A binder at this site has to satisfy two kinds of structure at once. The target, a UrcA family protein from Rhizorhapis, presents a helix that mixes greasy and charged side chains, and beside it a loop and strand with backbone groups available for hydrogen bonding.

Target sequence: MRARNGFAKTMLAAAGLILTSAPALASDRSVEVRYEDLDLSSDSGASTLQQRVKRAVQKVCGRADIRNITEMQDMQRCRNEASARSSRDVALAMESARNGERLASLTVEK

Starting nanobody: QVQLVESGGGLAKPGGSLRLSCVATGTIISTSITGWYRQAPGKDRELVAEIFFDGTTNYADSVKGRFTISRDDAKNAVYLQMSDLKSEDTAVYYCNILRASGRGFRLESDDYWGQGTRVTVSS

Co-folded model of the target and the binder:
């Protein structure tokens, strides 16, 4: 009987412990997008946040089999809705930063 | 407690005009994202128009050039001027406010919705 989880903790100590241990793990329904490292008043900081949110939308909405029209339509609806809400949250985050608030993250939800 | 009161809906003929109003109490709309959504029978609610705290606006493609959103900060109100109405504009129209509400280090935002005002465009 073959075990499927037989790799040693050696990978964890060498590379995976720090880099794969996200402070906020993604769930099926939400992803936390951190931005405390960004200057949201700059064009580059704002652009980087928008890119992180785009990736988070793809993560929460998942992937669809291109051969399954219903899955593709559901995925596209999810991406449209999550993108729309997240764009508004990004606008709120940028306004908070302009007003001197030091917020660190926002949540993308399915 | 936030309350949104829509008014101005009703019956219109194709090509006609209506002006929707939404007055907010319990919050200040100038620091929020405010907008109008609509839901036609058998359809999902969809964005019609929104206005951001800096006055920037966004419109659904289906209403561009026909509808205009505006905000009156002194009256704490948002408006939707609807012109060149078409039968596909028939829906219940809802006022929406999205505002930051969180404390601490995470941005949190809350939606607030009115009860809706019906617009009927009959041919």
């Amino acid at each position: 009987m073959r075990a499927r989880n037989g790799f040693a903790k050696t990978m964890l100590a060498a590379a995976g412990l720090i880099l794969t241990s996200a402070p906020a793990l993604a769930s099926d329904r939400s992803v936390e997008v951190r931005y405390e490292d960004l200057d949201l008043s700059s064009d580059s900081g704002a652009s980087t946040l928008q890119q992180r949110v785009k990736r988070a939308v793809q993560k929460v909405c998942g992937r669809a089999d291109i051969r399954n029209i219903t899955e593709m339509q559901d995925m596209q609806r999810c991406r449209n809705e999550a993108s729309a809400r997240s764009s508004r949250d990004v606008a709120l985050a940028m306004e908070s930063a302009r007003n001197g608030e030091r917020l660190a993250s926002l949540t993308v939800e399915k | 407690q936030v309350q949104l009161v829509e008014s101005g809906g009703g019956l219109a003929k194709p090509g006609g005009s209506l002006r929707l109003s939404c007055v907010a109490t319990g919050t200040i709309i100038s620091t929020s994202i405010t907008g109008w959504y609509r839901q036609a029978p058998g359809k999902d609610r969809e964005l019609v128009a929104e206005i951001f705290f800096d006055g920037t606006t966004n419109y659904a493609d289906s209403v561009k050039g026909r509808f205009t959103i505006s905000r009156d900060d002194a009256k704490n109100a948002v408006y939707l001027q609807m012109s060149d109405l078409k039968s596909e504009d028939t829906a219940v129209y809802y006022c929406n406010i999205l505002r930051a509400s969180g404390r601490g280090f995470r941005l949190e935002s809350d939606d607030y919705w009115g009860q809706g005002t019906r617009v009927t465009v009959s041919s």

Residues are numbered sequentially along each chain, without antibody numbering. Every structure and outcome here is a computed prediction, and none comes from the bench.

Initially, the nanobody's CDR1 and CDR2 loops meet the target helix around Arg88, Ala91, Leu92 and Glu95, while CDR3 reaches both helix and strand. Substitutions always refer to the binder, and each mutant is built on and compared with the best design so far.

## Thr31Val

Thr31, in CDR1, has no steady target contact. Would valine make a stronger or a weaker candidate?

Far weaker, the prediction says, with no credible binding pose. Valine trades a hydroxyl for a methyl, which might disturb the loop, but the contacts don't explain the result.

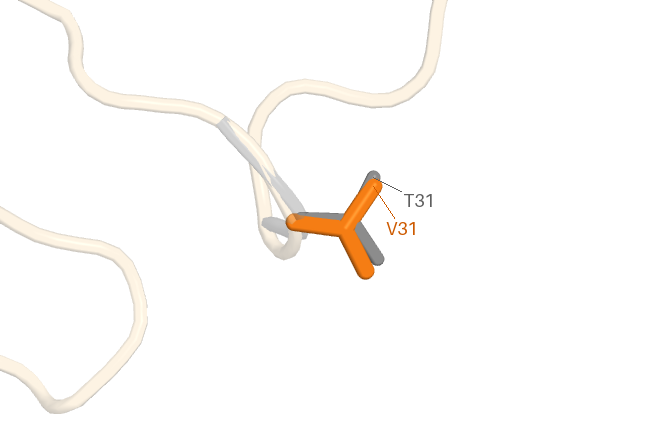
Thr31Val laid onto the earlier pose, old side chain gray and new orange, with no target residue (blue in the close-ups) near enough to draw. The close-ups each come from a single predicted structure, whose polar contacts are dashed; the text goes by what most predictions agree on, which may be fewer bonds.

## Phe105Gly

Phe105, in CDR3, forms backbone hydrogen bonds with target Ala104 and Ser105. Is glycine bad news here?

No, predicted binding rises, and Gly105 carries forward. Only the bond to Ala104 remains, so contacts don't explain the gain, though the ring seems dispensable.

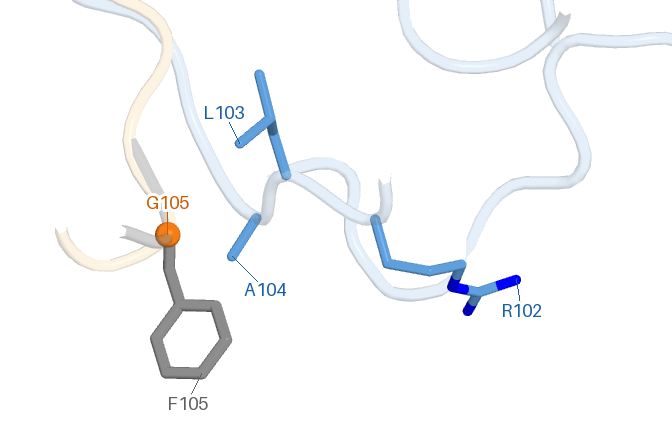
Phe105Gly beside target Arg102, Leu103 and Ala104.

## Leu107Tyr

CDR3's Leu107 nestles against target Asp89, Leu92, Ala93, Leu103 and Leu106, its backbone bonding to Ser105. Would you expect tyrosine to help?

No, it should hinder engagement. Tyrosine keeps those contacts and adds a hydrogen bond to Asp89, but binder Ala100 loses target Leu92. The larger ring probably nudges the loop aside.

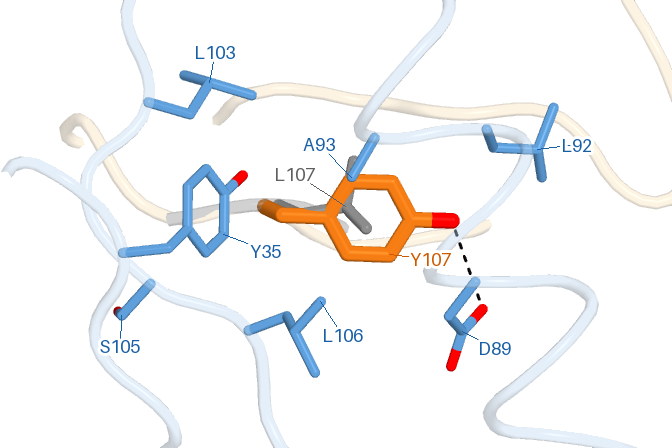
Leu107Tyr among target Asp89, Leu92, Ala93, Leu103 and Leu106.

## Gly105Ser and Leu107Lys

Binder Gly105 bonds to target Ala104, and Leu107 sits between helix and strand. Do serine and lysine, respectively, impair binding?

Yes, predicted binding falls sharply, and no reliable pose emerges. A charge in that greasy pocket is the likely problem, though serine may contribute.

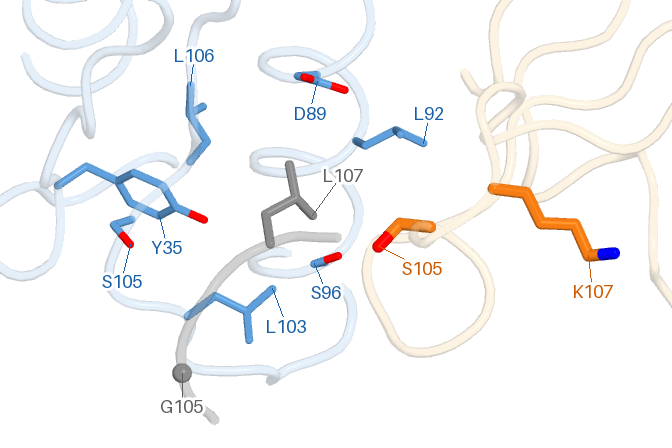
Leu107Lys and Gly105Ser laid onto the earlier pose, near target Leu92, Leu103 and Leu106.

## Ile33Asp and Ser109Ala

CDR1's Ile33 rests on target Arg88 and Leu92, while CDR3's Ser109 grazes Asp89 and Leu92. Would these substitutions compromise the hold?

Very likely, and severely: the model cannot place the binder with confidence. Aspartate puts a charge against leucine and alanine removes a hydroxyl, so either could be costly.

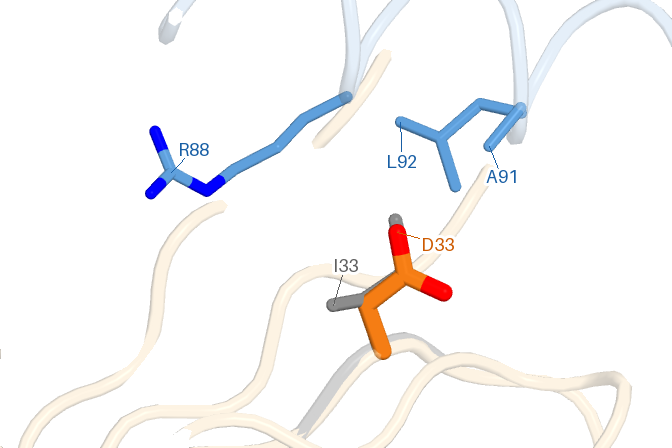
Ile33Asp laid onto the earlier pose, by target Arg88, Ala91 and Leu92.

## Asp110Glu

Asp110, in CDR3, makes no lasting target contact. Suppose a colleague thinks glutamate would bind more poorly: is that so?

No, predicted binding is comparable. Glutamate keeps the charge and likewise stays clear of the target. Asp110 remains.

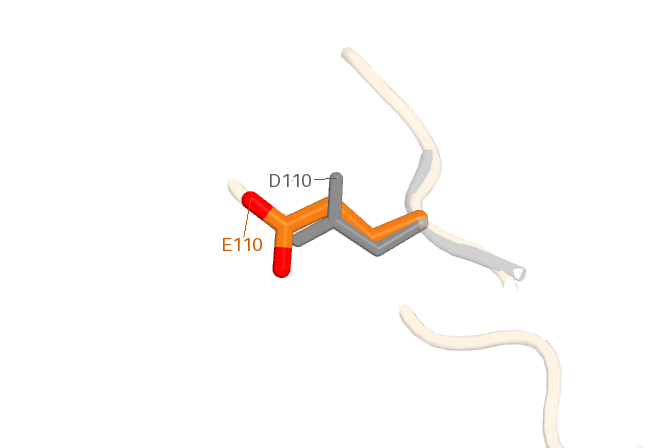
Asp110Glu, with no target residue close enough to draw.

## Phe53Pro

CDR2's Phe53 lies against target Ala91, Leu92 and Glu95. Is the proline mutant a stronger or a weaker candidate?

Stronger, by prediction, and Pro53 is kept. It touches only Glu95. Proline may steady the loop or let it sit more comfortably against the helix, since extra contact cannot be the reason.

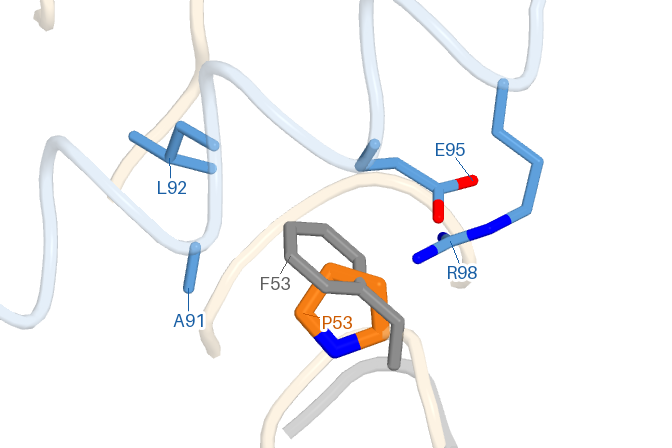
Phe53Pro near target Ala91, Leu92, Glu95 and Arg98.

## Gly105Val and Arg106Tyr

Binder Gly105 bonds to target Ala104, and Arg106 brushes target Glu32, Leu103, Ser105 and Thr107. Is this pair of substitutions bad news?

Yes, predicted binding suffers badly, with no convincing pose. Branched valine could constrain the backbone, or the lost charge near Glu32 could matter. This mutant can't separate the two.

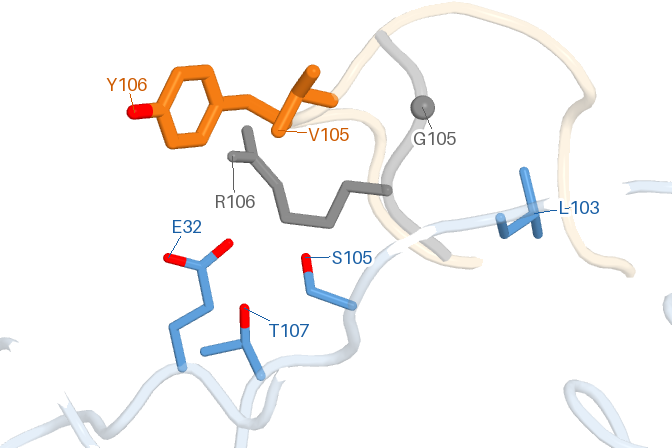
Arg106Tyr and Gly105Val laid onto the earlier pose, near target Glu32, Leu103, Ser105 and Thr107.

## Leu107Trp

Binder Leu107 occupies the pocket lined by target Leu92, Ala93, Leu103 and Leu106. Should tryptophan help it engage?

No, it is expected to hinder engagement severely, and no dependable pose appears. Taken with tyrosine, this suggests a pocket too snug for large rings.

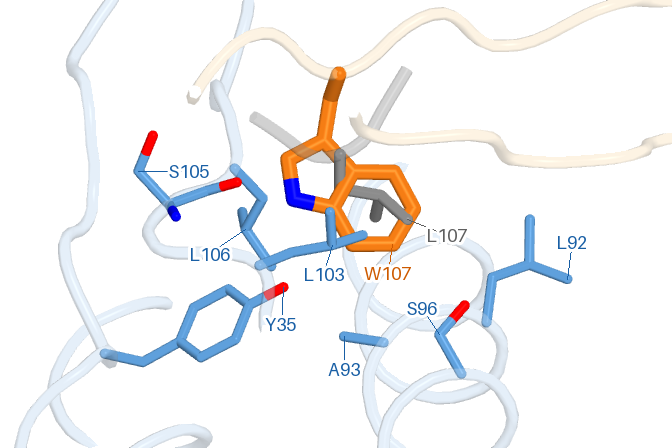
Leu107Trp laid onto the earlier pose, among target Leu92, Ala93, Leu103 and Leu106.

## Gly102Lys and Gly105Arg

In CDR3, Gly102 skims target Leu103 and Gly105 bonds to Ala104. Do two positive charges here impair binding?

No, predicted binding improves, and both carry forward. Lys102 forms a salt bridge with target Glu101 and leans on Leu103. Arg105 pairs with target Glu36, rests on Ala104 and makes backbone bonds to Ala104 and Ser105. Complementing the acidic loops plausibly helps, though neither substitution can claim the gain alone.

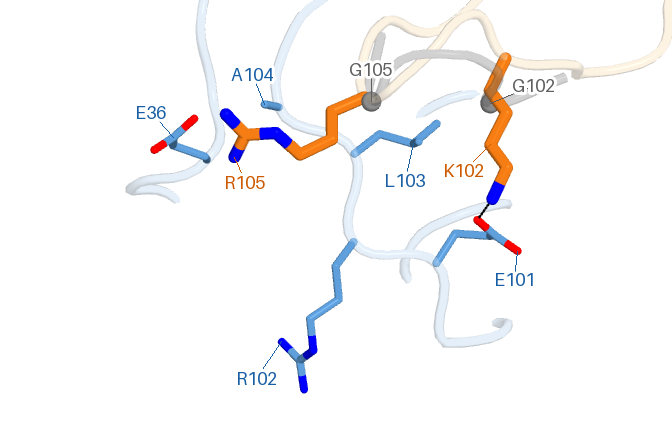
Gly105Arg and Gly102Lys with target Glu36, Glu101, Leu103 and Ala104.

## Pro53Arg and Arg106His

Binder Pro53 touches target Glu95, while Arg106 lightly meets Glu32, Ser105 and Thr107. Would these substitutions compromise the hold?

Yes, heavily, in the model. Arg53 gains a salt bridge to target Glu95 and a hydrogen bond to Ser96, and His106 bonds to target Ser105 and Thr107. But the pose shifts. Binder Ile33 and Glu50 lose target Arg88, and Lys102 loses Glu101. New salt bridges elsewhere, from binder Asp54 to target Arg98 and Asp111 to Arg88, apparently don't compensate.

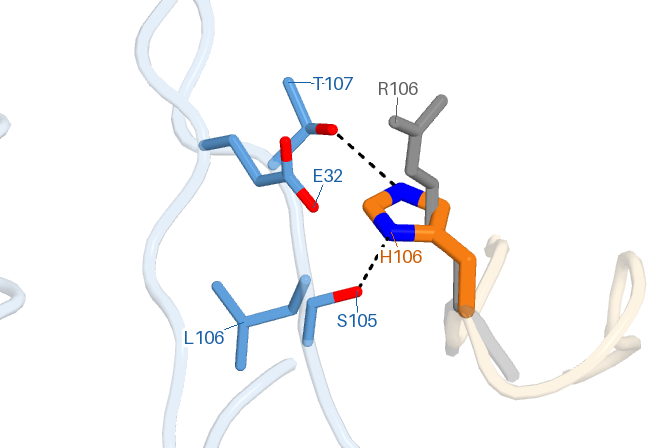
Arg106His beside target Glu32, Ser105, Leu106 and Thr107.

## Ser30Thr

CDR1's Ser30 has no consistent target contact. Would a skeptic be justified in expecting poorer binding from threonine?

No, computed binding is comparable. The added methyl finds no partner on the target, and Ser30 stays.

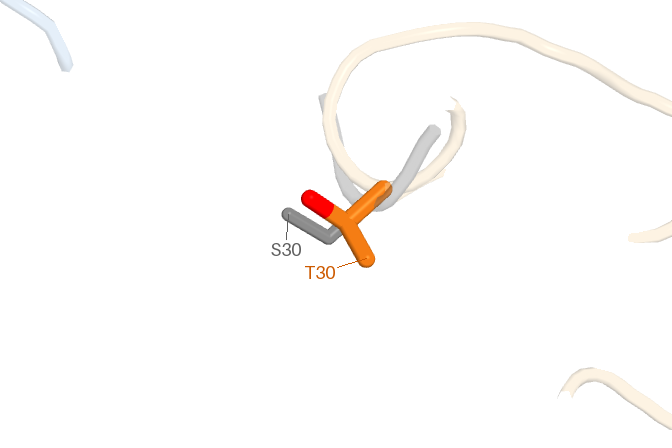
Ser30Thr, with no target residue within drawing range.

## Leu98Met and Gly104Ala

In CDR3, Leu98 presses on target Arg88 and Leu92, and Gly104 grazes Leu103. Stronger candidate or weaker?

Weaker, the model suggests. Methionine keeps leucine's partners, while the new alanine has no steady contact. Binder Arg105 loses its backbone bond to target Ser105, and binder Ser109 its hydrogen bond to Asp89. Either substitution may have subtly reshaped CDR3.

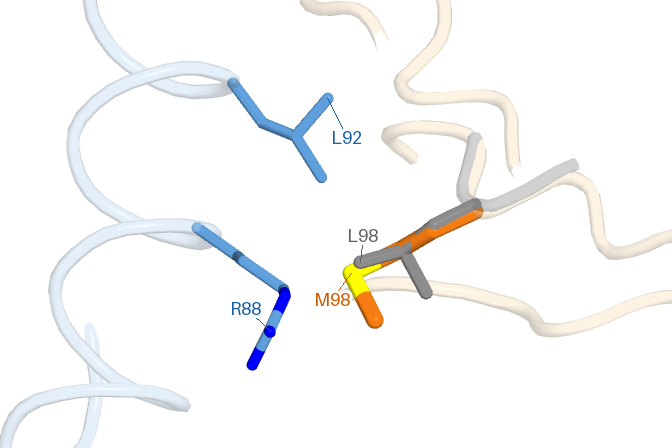
Leu98Met against target Arg88 and Leu92.

## Arg105Lys

Binder Arg105 pairs with target Glu36, rests on Ala104 and bonds to the target backbone. Is lysine bad news?

No, the prediction is neutral. The salt bridge and packing disappear while the backbone bonds to target Ala104 and Ser105 persist, suggesting those matter more. Arg105 stays.

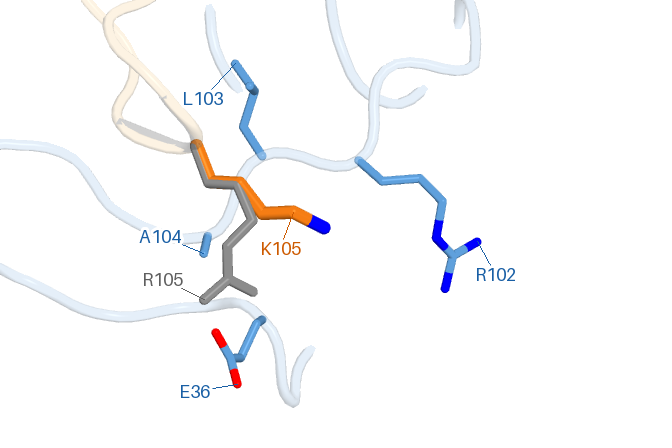
Arg105Lys near target Glu36, Arg102, Leu103 and Ala104.

## Arg105Tyr

Tyrosine removes the charge that binder Arg105 offers target Glu36. Would you expect it to help?

No, predicted engagement is essentially unchanged, and Arg105 remains. Again only the backbone bonds survive. Charge here looks optional, hinting that Lys102 contributed to the earlier gain, although it is never tested alone.

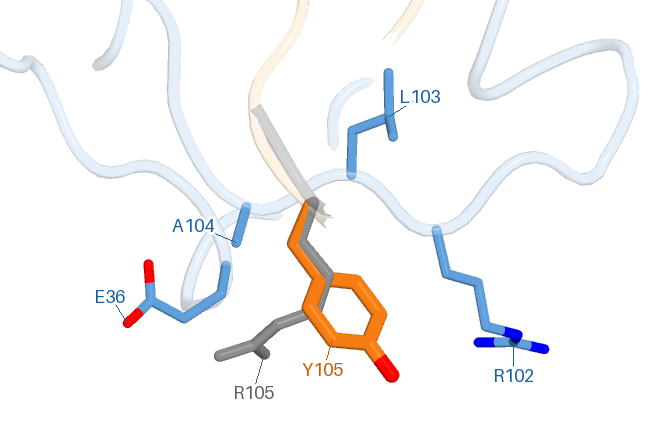
Arg105Tyr near target Glu36, Arg102, Leu103 and Ala104.

## Ser30Gln and Arg99Asn

Binder Ser30 makes no steady contact, and CDR3's Arg99 just brushes target Leu92. Do these substitutions impair binding?

No, modelled binding is left intact. Gln30 finds no partner and Asn99 touches Leu92 just as lightly, so both positions seem peripheral. Neither substitution is kept.

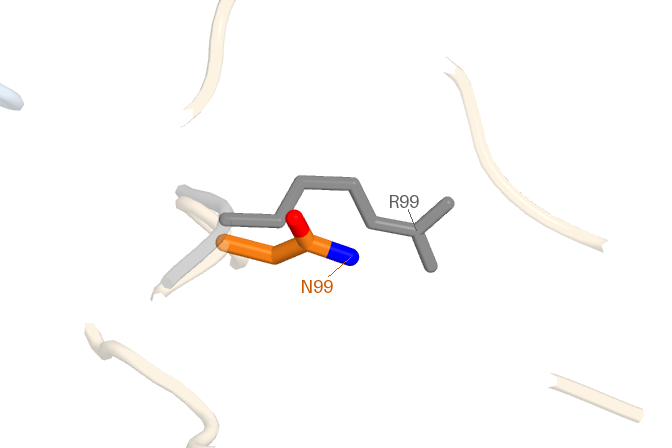
Arg99Asn, with no target residue near enough to draw.

## What this target wants

The best design overall is the Gly102Lys and Gly105Arg mutant, which differs from the start by Phe53Pro, Gly102Lys and Phe105Arg. It is predicted to bind far better than the starting nanobody, with a confidently modelled interface.

Final sequence: QVQLVESGGGLAKPGGSLRLSCVATGTIISTSITGWYRQAPGKDRELVAEIFPDGTTNYADSVKGRFTISRDDAKNAVYLQMSDLKSEDTAVYYCNILRASKRGRRLESDDYWGQGTRVTVSS

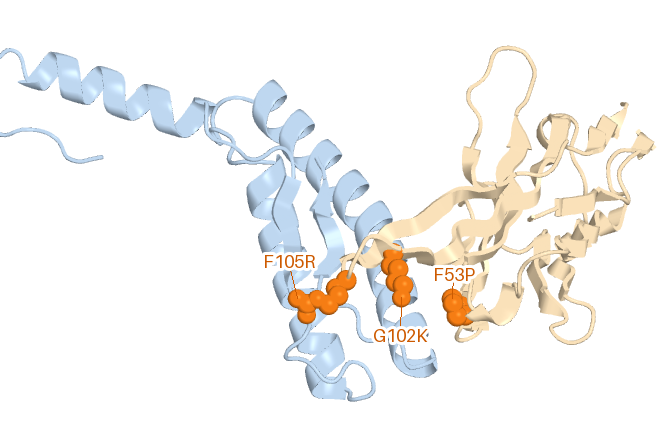
The final complex, target pale blue and binder pale orange, with side chains that differ from the start as orange spheres.

The predictions favor a compact hydrophobic core. Binder Leu107 fits between helix and strand, and Ile33, Leu98 and Ala100 cover target Leu92. Proline is preferred to phenylalanine at binder position 53.

Around that core, they favor polar partners: binder Glu50 for target Arg88, Ser109 for Asp89 and Lys102 for Glu101. Binder positions 105 and 107 pair with the target backbone, and with Lys102 present, arginine, lysine and tyrosine serve about equally at 105. Binder positions 30, 99 and 110 tolerate the changes tried.

The predictions disfavor large rings at binder 107 and valine at 31, where threonine touches target Glu95 in the final model. Paired substitutions also caution, less conclusively, against charges at 33 or 107 and against replacing Arg106, Leu98 or Gly104. Above all, they argue against buying new polar contacts at the expense of the existing fit.